# Designing an antibody Fv against L-dopachrome isomerase

The starting design is an antibody Fv that sits across helices and neighbouring loops of its target, L-dopachrome isomerase from Alphaproteobacteria. Structures and outcomes alike are computed, with no assay behind them.

Target sequence: MPFLLIKTNIPLDKTMRETVLNQASTVIARTTGKPEKFIMVNVCSGEDLLFGAKSAPAVYMEMKSVGLSQGLVPVLSKALTEMIESRLQVPGNRIYIEFSSVPGHMWGYNGTTF

Starting design: VH: EVKLQESGPGLVAPSQSLSITCTVSGFSLTNNSVNWVRQPPGKGLEWLGMIRIYGSAKYNSALKSRLSISKDNSKSQVFLKMNSLQTDDTARYYCAREHFYSNTWIMDYWGQGTSVTVSS VL: DIELTQSPASLAVSLGQRATISCRASKSVFEVVFNEFFWYQQKPGQPPKLLIYLVSNRASGVPDRFWGSGSGTDFTLNIHPVEEEDAATYYCQHDYFTSATFGAGTKLEIK

A model of the two together, with the target as the first chain:
């Protein structure tokens, strides 16, 4: 039940937005072993974003998931950073990711919780 | 009519620095990255590094300490500098455009390359 | 870093026959990297020309007689039927963490 939010100051066209959405979903599925049908990804491009007092290209991500283990966080951080750096050509030192593990009873789906 | 043209010194003495300019036309450096690749005579291709569309560079880890890649978008030029040349740096040096196509970046257009000989 | 081992180093094929060129990665790229795998053709005195991107997709203007396949650590380029203009050196290339790696090349000669 992962959700990934991607925010960037880079303006992305439709093709690049679709590539980022699809490839992020694939990375999460491969890394977590969770079925892709439960993975949601959102990309917000063209945002006002400052990092290190500079408006140079940067990316901020948040990943929330039911039952996200601590052992997976470094693997996810590396894989998501690699995908973003490769596709958007943003250096890894301008990419932040926050991870949150959520209890199932706090995650709603289809009118109920997990 | 995408075109890339490398221009370099031809002959360089050992321990000196190499500077090569890639002049591009038919595309913008703000939308396309550029790679540098070299080929020693009779040998294979070796990737040196690339300049990202936003101006940061990535280098071959084995050569990183000797390389610098930069660009000037307004002049449509990409620059390669390599320090501390040795005879095994003798090669043909290419620049290649990287264009986003079908979910990946492809090196679809290459310059003819410029020959650099490192000899005393 | 990933090393690419091409085999054979050279290959002689009669007109109309099939040429098969192999490229093996030193470790699997599947874990965290997409199938960023490419093939190039280089004729003497010319720069490399992109043939195949993402394992199996032909670049613009590349004839159907060229095709790529593979997964994991093992990738192939096939040419069938081989034509006279196919005499060249062929390179595989992989992208890993935005760094490119080339194979050593396979020289194809026409008998």
């Amino acid at each position: 039940m992962p959700f990934l939010l991607i925010k960037t100051n880079i303006p992305l066209d439709k093709t690049m937005r679709e590539t980022v959405l699809n490839q992020a979903s694939t990375v999460i599925a491969r890394t977590t072993g969770k079925p892709e049908k439960f993975i949601m990804v959102n990309v917000c491009s063209g945002e006002d974003l400052l990092f290190g007092a500079k408006s140079a290209p940067a990316v901020y991500m948040e990943m929330k998931s039911v039952g996200l283990s601590q052992g997976l966080v470094p693997v996810l951080s590396k894989a998501l950073t690699e995908m973003i750096e490769s596709r958007l050509q943003v250096p890894g030192n301008r990419i932040y990711i926050e991870f949150s593990s959520v209890p199932g009873h706090m995650w709603g789906y289809n009118g109920t919780t997990f | 009519e995408v075109k890339l043209q490398e221009s370099g010194p031809g002959l360089v003495a050992p321990s000196q620095s190499l500077s090569i300019t890639c002049t591009v036309s038919g595309f913008s450096l703000t939308n396309n990255s550029v790679n540098w690749v070299r080929q020693p005579p009779g040998k294979g291709l070796e990737w040196l590094g690339m300049i990202r569309i936003y101006g940061s560079a990535k280098y071959n880890s084995a050569l990183k300490s000797r390389l610098s890649i930069s660009k000037d978008n307004s002049k449509s030029q990409v620059f390669l500098k390599m320090n501390s040349l040795q005879t095994d740096d003798t090669a043909r040096y290419y620049c290649a455009r990287e264009h986003f196509y079908s979910n990946t970046w492809i090196m679809d257009y290459w310059g003819q390359g410029t020959s650099v000989t490192v000899s005393s | 870093d990933i090393e690419l081992t091409q085999s054979p180093a050279s290959l002689a094929v009669s007109l109309g026959q099939r040429a098969t060129i192999s490229c093996r990665a030193s470790k699997s790229v599947f874990e965290v990297v997409f199938n960023e795998f490419f093939w190039y053709q280089q004729k003497p005195g010319q720069p490399p020309k992109l043939l195949i991107y993402l394992v199996s997709n032909r670049a613009s203007g590349v004839p159907d007689r060229f095709w790529g396949s593979g997964s994991g650590t093992d990738f192939t380029l096939n040419i069938h039927p081989v034509e006279e203009e196919d005499a060249a050196t062929y390179y595989c290339q992989h992208d890993y963490f935005t760094s490119a790696t080339f194979g050593a090349g396979t020289k194809l000669e026409i008998k």

Numbering is sequential along each chain, and binder residues are marked heavy or light. Heavy S33, R52, I53 and W105 surround target Q89, while heavy Y54 lies against target I10 and P57. Heavy F100 and N103 meet the helix carrying target T19. Light E36 pairs with target R87, and light F97 and T98 rest along that residue's helix. Each design is made from, and compared with, the best so far, called the parent sequence.

1. Does the heavy S33T/Y54K variant hold the target more tightly? Seemingly not; its predicted grip loosens greatly. In the parent sequence, heavy S33 in CDR-H1 hydrogen-bonds to target Q89, and heavy Y54 in CDR-H2 covers target I10 and P57. The variant cannot be placed reliably. A charged lysine may suit that nonpolar patch poorly, but either substitution could be responsible.

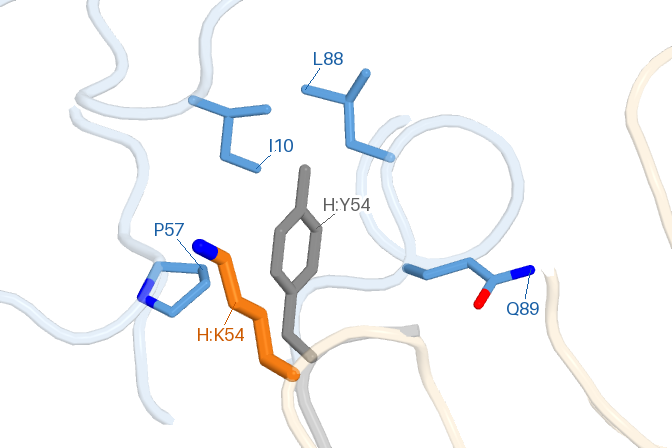
Heavy Y54K is overlaid on the parent pose, with the old side chain gray, the new one orange, and target I10, P57, L88 and Q89 blue. Each close-up shows one of several predicted models, with close polar atoms joined by dashes; the text counts only contacts that most of the models share.

2. Is light F97D a better binder, a worse one, or equivalent? A far worse one, by prediction. Light F97 in CDR-L3 leans on target K78 and E82, and its backbone hydrogen-bonds to the latter. With aspartate, no dependable arrangement emerges. Plausibly it gives up packing while bringing negative charge near target E82 and E85.

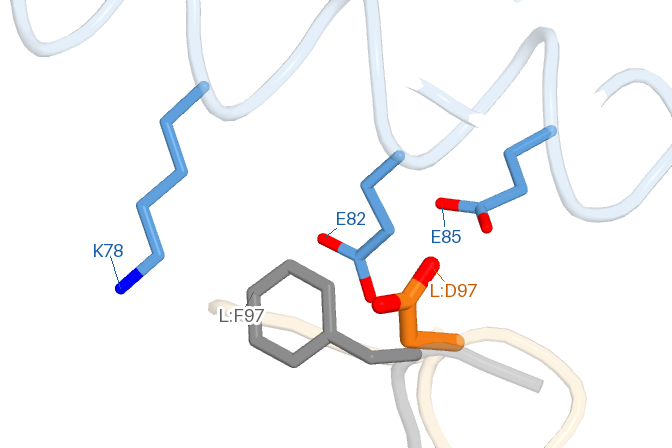
Light F97D is overlaid on the parent pose beside target K78, E82 and E85.

3. Would heavy S56T/T104S disturb binding? Yes, modelled binding is severely disrupted. Heavy S56 in CDR-H2 only grazes target P91, and heavy T104 in CDR-H3 only grazes target R87. The variant's position is uncertain, and such marginal contacts do not explain so large a loss.

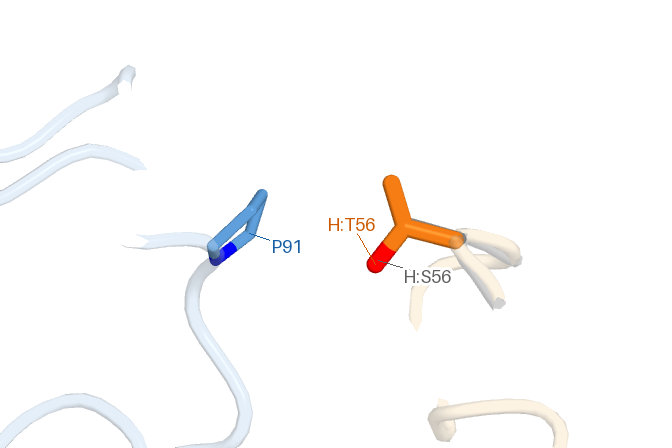
Heavy S56T is overlaid on the parent pose beside target P91.

4. Should heavy I53V go into an affinity-maturation round? No; it is predicted to undermine binding. Heavy I53 in CDR-H2 holds target Q89 through packing and a backbone hydrogen bond. Valine offers the same backbone with one carbon less in its side chain, so lost packing is a reasonable guess, though the variant has no trustworthy pose to confirm it.

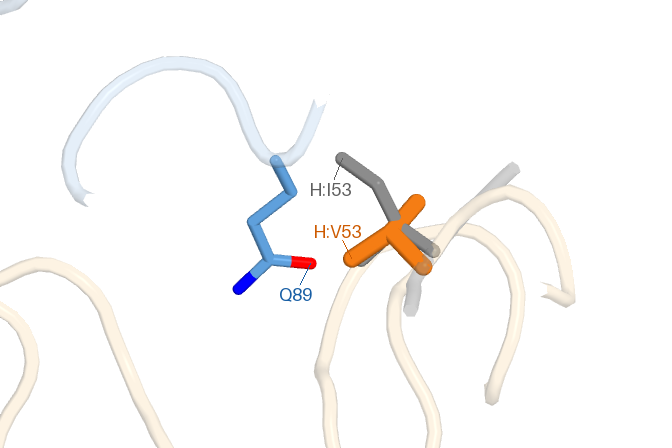
Heavy I53V is shown with target Q89.

5. How would heavy F100L with light Y96I change the interaction? It would weaken it sharply, as computed. Heavy F100 in CDR-H3 rests on target M16 and T19, whereas light Y96 in CDR-L3 just brushes target E82. The new contacts are unresolved. Losing the phenylalanine ring may matter more, but the two effects cannot be separated.

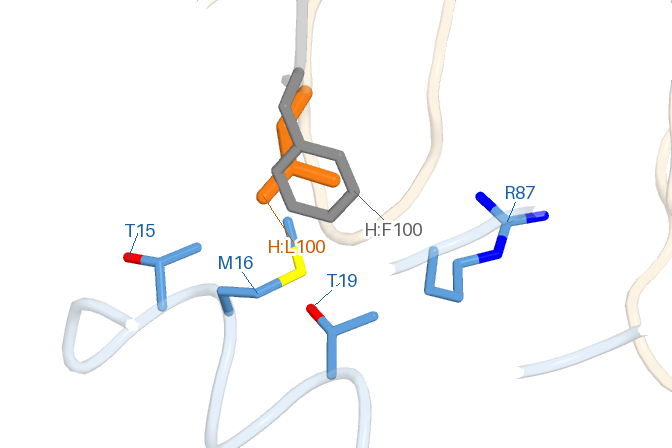
Heavy F100L is shown with target T15, M16, T19 and R87.

6. What would you expect from heavy Y54L/F100L? Expect much weaker binding. The rings lying on target I10 and P57 and on target M16 and T19 both go, and no clear placement remains. Leucine is hydrophobic but lacks a broad, flat face, which at least one site may need. The starting design is still the parent sequence.

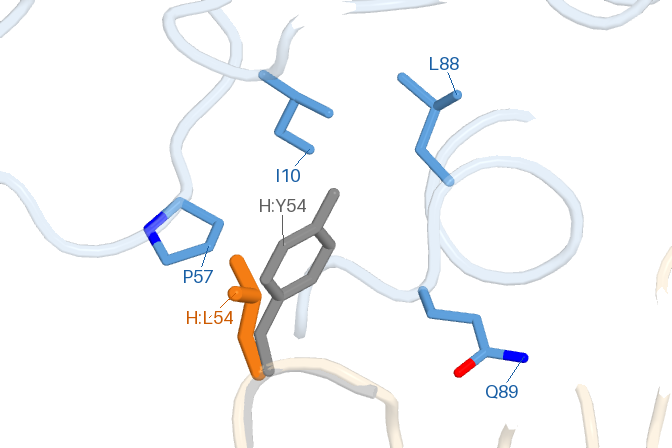
Heavy Y54L is overlaid on the parent pose near target I10, P57, L88 and Q89.

7. Does the light Y96R/T98N variant hold the target more tightly? Seemingly yes, in the prediction. Where tyrosine hardly reaches target E82, light R96 forms a salt bridge, despite the like charge of target K78 nearby. Light N98 trades threonine's packing against target S86 for glancing contacts, and light V33 settles against target E82. The salt bridge is a plausible cause, though neither substitution is isolated. Both enter the parent sequence.

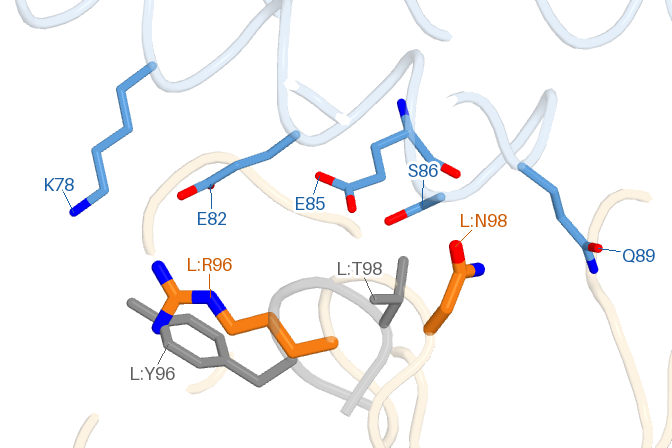
Light Y96R/T98N is shown with target K78, E82, E85, S86 and Q89.

8. Is heavy Y54V a better binder, a worse one, or equivalent? It is computed to be far worse. Small, branched valine probably cannot span target I10 and P57 as tyrosine does, and the complex loses its well-defined arrangement. This substitution stands alone, so it supports a need for the ring that the lysine and leucine designs only suggest.

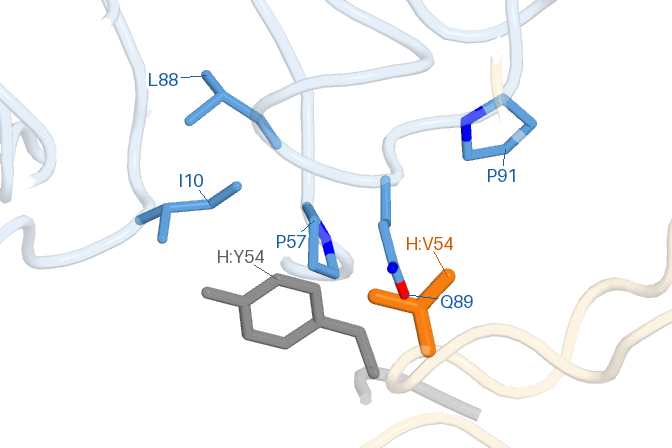
Heavy Y54V is shown with target I10, P57, L88, Q89 and P91.

9. Would heavy M50T/N103Y disturb binding? No, predicted binding looks about the same. Heavy position 50 in CDR-H2 loses a faint contact with target Q89. In CDR-H3, heavy N103's hydrogen bonds to target T19 and Q23 give way to tyrosine packing against target T15 and T19. Light V33 also leaves target E82. Gains and losses may cancel, and the parent sequence stays.

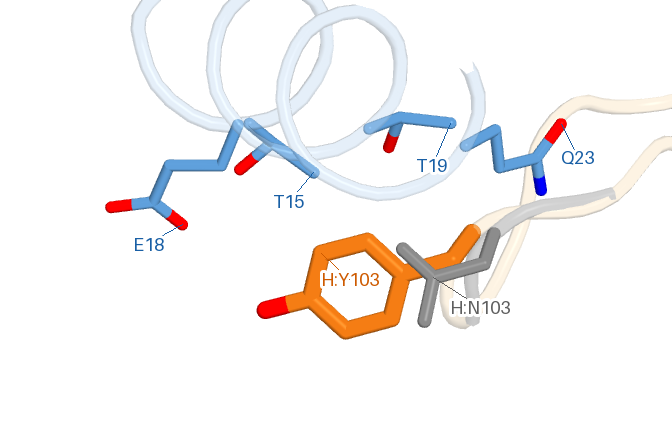
Heavy N103Y is shown with target T15, E18, T19 and Q23.

10. Should heavy S56W go into an affinity-maturation round? Yes; it is predicted to boost binding. Serine skims target P91, but tryptophan spreads over target A56, P57, P91 and R94. Heavy Y54 also gains target V90, while light V32 and V33 lose their packing against target A79 and E82. The large ring seems to fill space that neither serine nor threonine could, and it joins the parent sequence.

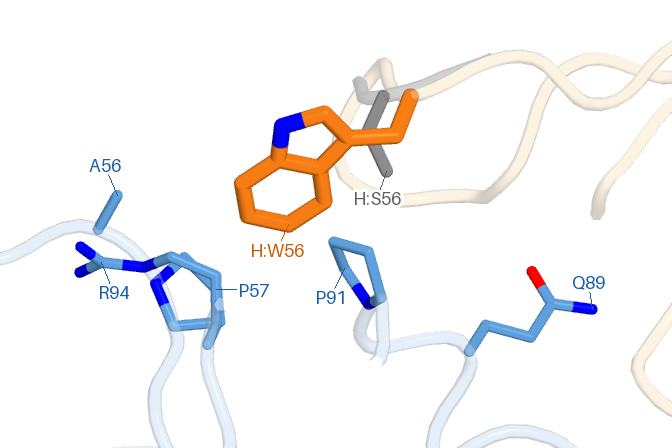
Heavy S56W is shown with target A56, P57, Q89, P91 and R94.

11. How would light F97R change the interaction? It would strengthen it, as modelled. Light F97 now lies against target E82 and E85. Arginine keeps that packing and adds a salt bridge to target E85 and a backbone hydrogen bond to target S86. Light F34 and N98 pick up target T26 and Q89, respectively. Set beside the aspartate result, this suggests that the acidic patch prefers a long, positive side chain. The substitution is kept.

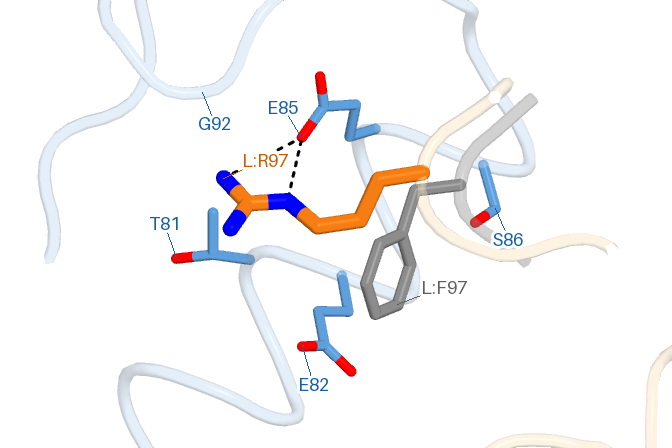
Light F97R is shown with target T81, E82, E85, S86 and G92.

12. What would you expect from heavy S102D/N103R? Expect stronger binding, probably. In CDR-H3, heavy position 102 has no lasting target contact before or after. Heavy R103 keeps the backbone hydrogen bond to target Q23 but drops asparagine's contacts with target T19 and R87. These contacts do not explain the gain. Both substitutions pass into the parent sequence.

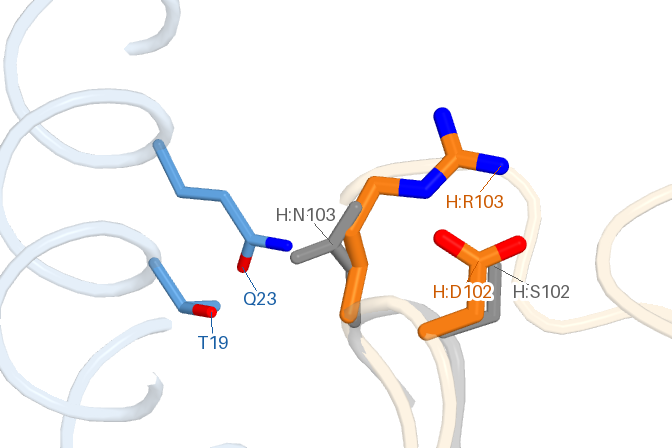
Heavy S102D/N103R is shown with target T19 and Q23.

13. Does the heavy W105R variant hold the target more tightly? Seemingly not; its computed grip loosens greatly. Like tryptophan, arginine at this CDR-H3 position hydrogen-bonds to the backbone of target S86 and R87 and presses against target Q89. However, heavy R52, I53 and Y54 lose packing against target P91, Q89 and V90, respectively. The rigid ring may help seat the neighbouring CDR-H2 loop, and the parent sequence retains it.

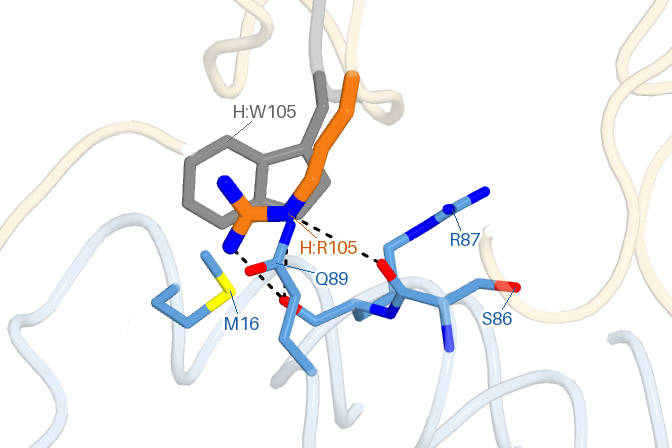
Heavy W105R is shown with target M16, S86, R87 and Q89.

14. Is heavy F100Y with light V33I a better binder, a worse one, or equivalent? A worse one, by prediction. Heavy F100 nestles against target M16, T19 and R87; tyrosine keeps only the first as a packing partner and hydrogen-bonds to the second. Light position 33 in CDR-L1 shifts its faint contact from target M83 to R30. The hydroxyl may not repay the lost packing, but neither substitution is tested alone, and neither is kept.

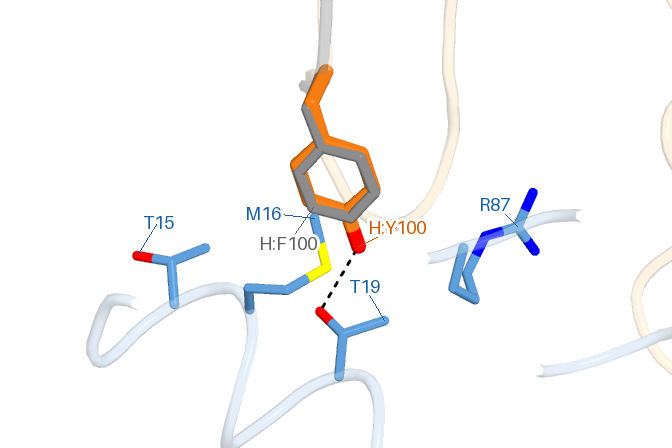
Heavy F100Y is shown with target T15, M16, T19 and R87.

15. Would light V32F disturb binding? No, modelled binding looks essentially unchanged. Neither side chain at this CDR-L1 position engages the target consistently, which may be why the extra bulk is tolerated. Light V33 gains packing against target T26 without evident benefit, so the parent sequence stays.

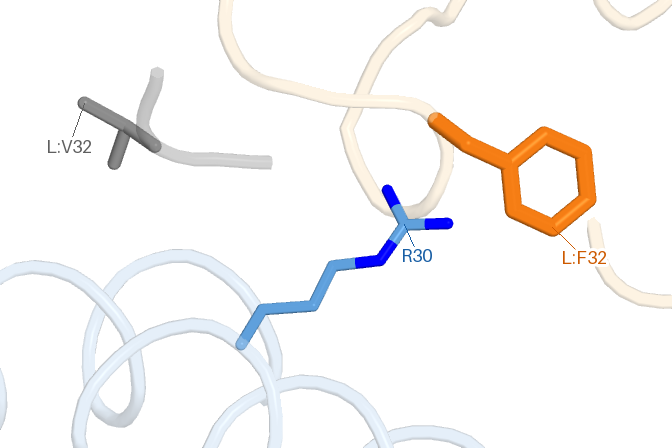
Light V32F is shown near target R30, with the parent overlaid on the new pose.

The best design is design 12, which carries heavy S56W/S102D/N103R and light Y96R/F97R/T98N. It is predicted to bind far better than the start, with a confidently modelled interface.

Final design: VH: EVKLQESGPGLVAPSQSLSITCTVSGFSLTNNSVNWVRQPPGKGLEWLGMIRIYGWAKYNSALKSRLSISKDNSKSQVFLKMNSLQTDDTARYYCAREHFYDRTWIMDYWGQGTSVTVSS VL: DIELTQSPASLAVSLGQRATISCRASKSVFEVVFNEFFWYQQKPGQPPKLLIYLVSNRASGVPDRFWGSGSGTDFTLNIHPVEEEDAATYYCQHDRRNSATFGAGTKLEIK

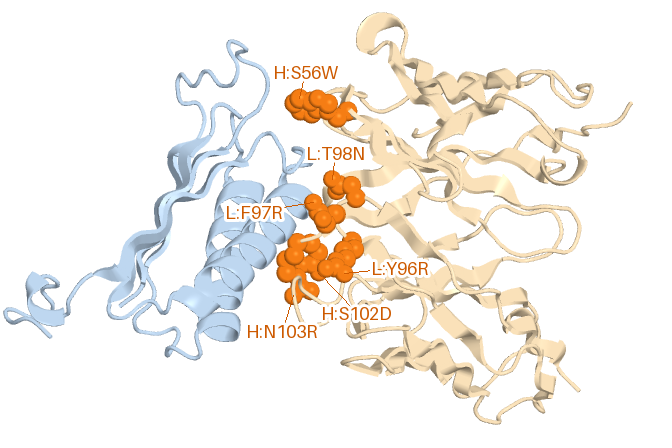
The final complex is shown with the target pale blue, the binder pale orange, and side chains that differ from the start as orange spheres.

Against this target, the predictions favor aromatic side chains on the nonpolar patches: heavy Y54 over target I10, P57 and V90, heavy W56 over target A56, P57 and P91, and heavy F100 against target M16 and its neighbours. They also favor keeping target Q89 enclosed by heavy S33, R52, I53 and W105, with the full isoleucine and the tryptophan ring intact.

Along the helix carrying target E82, E85 and R87, they favor complementary charge. Light R96 pairs with target E82, light R97 and heavy R52 and K58 with target E85, and light E36 with target R87.

Light position 32 and heavy position 103 appear more tolerant. The predictions disfavor aspartate at light position 97, valine at heavy position 53 or 54, and arginine at heavy position 105. Every design replacing heavy F100 also fares worse, though always with a second substitution, and heavy S56T/T104S warns that even conservative changes at the rim can be costly.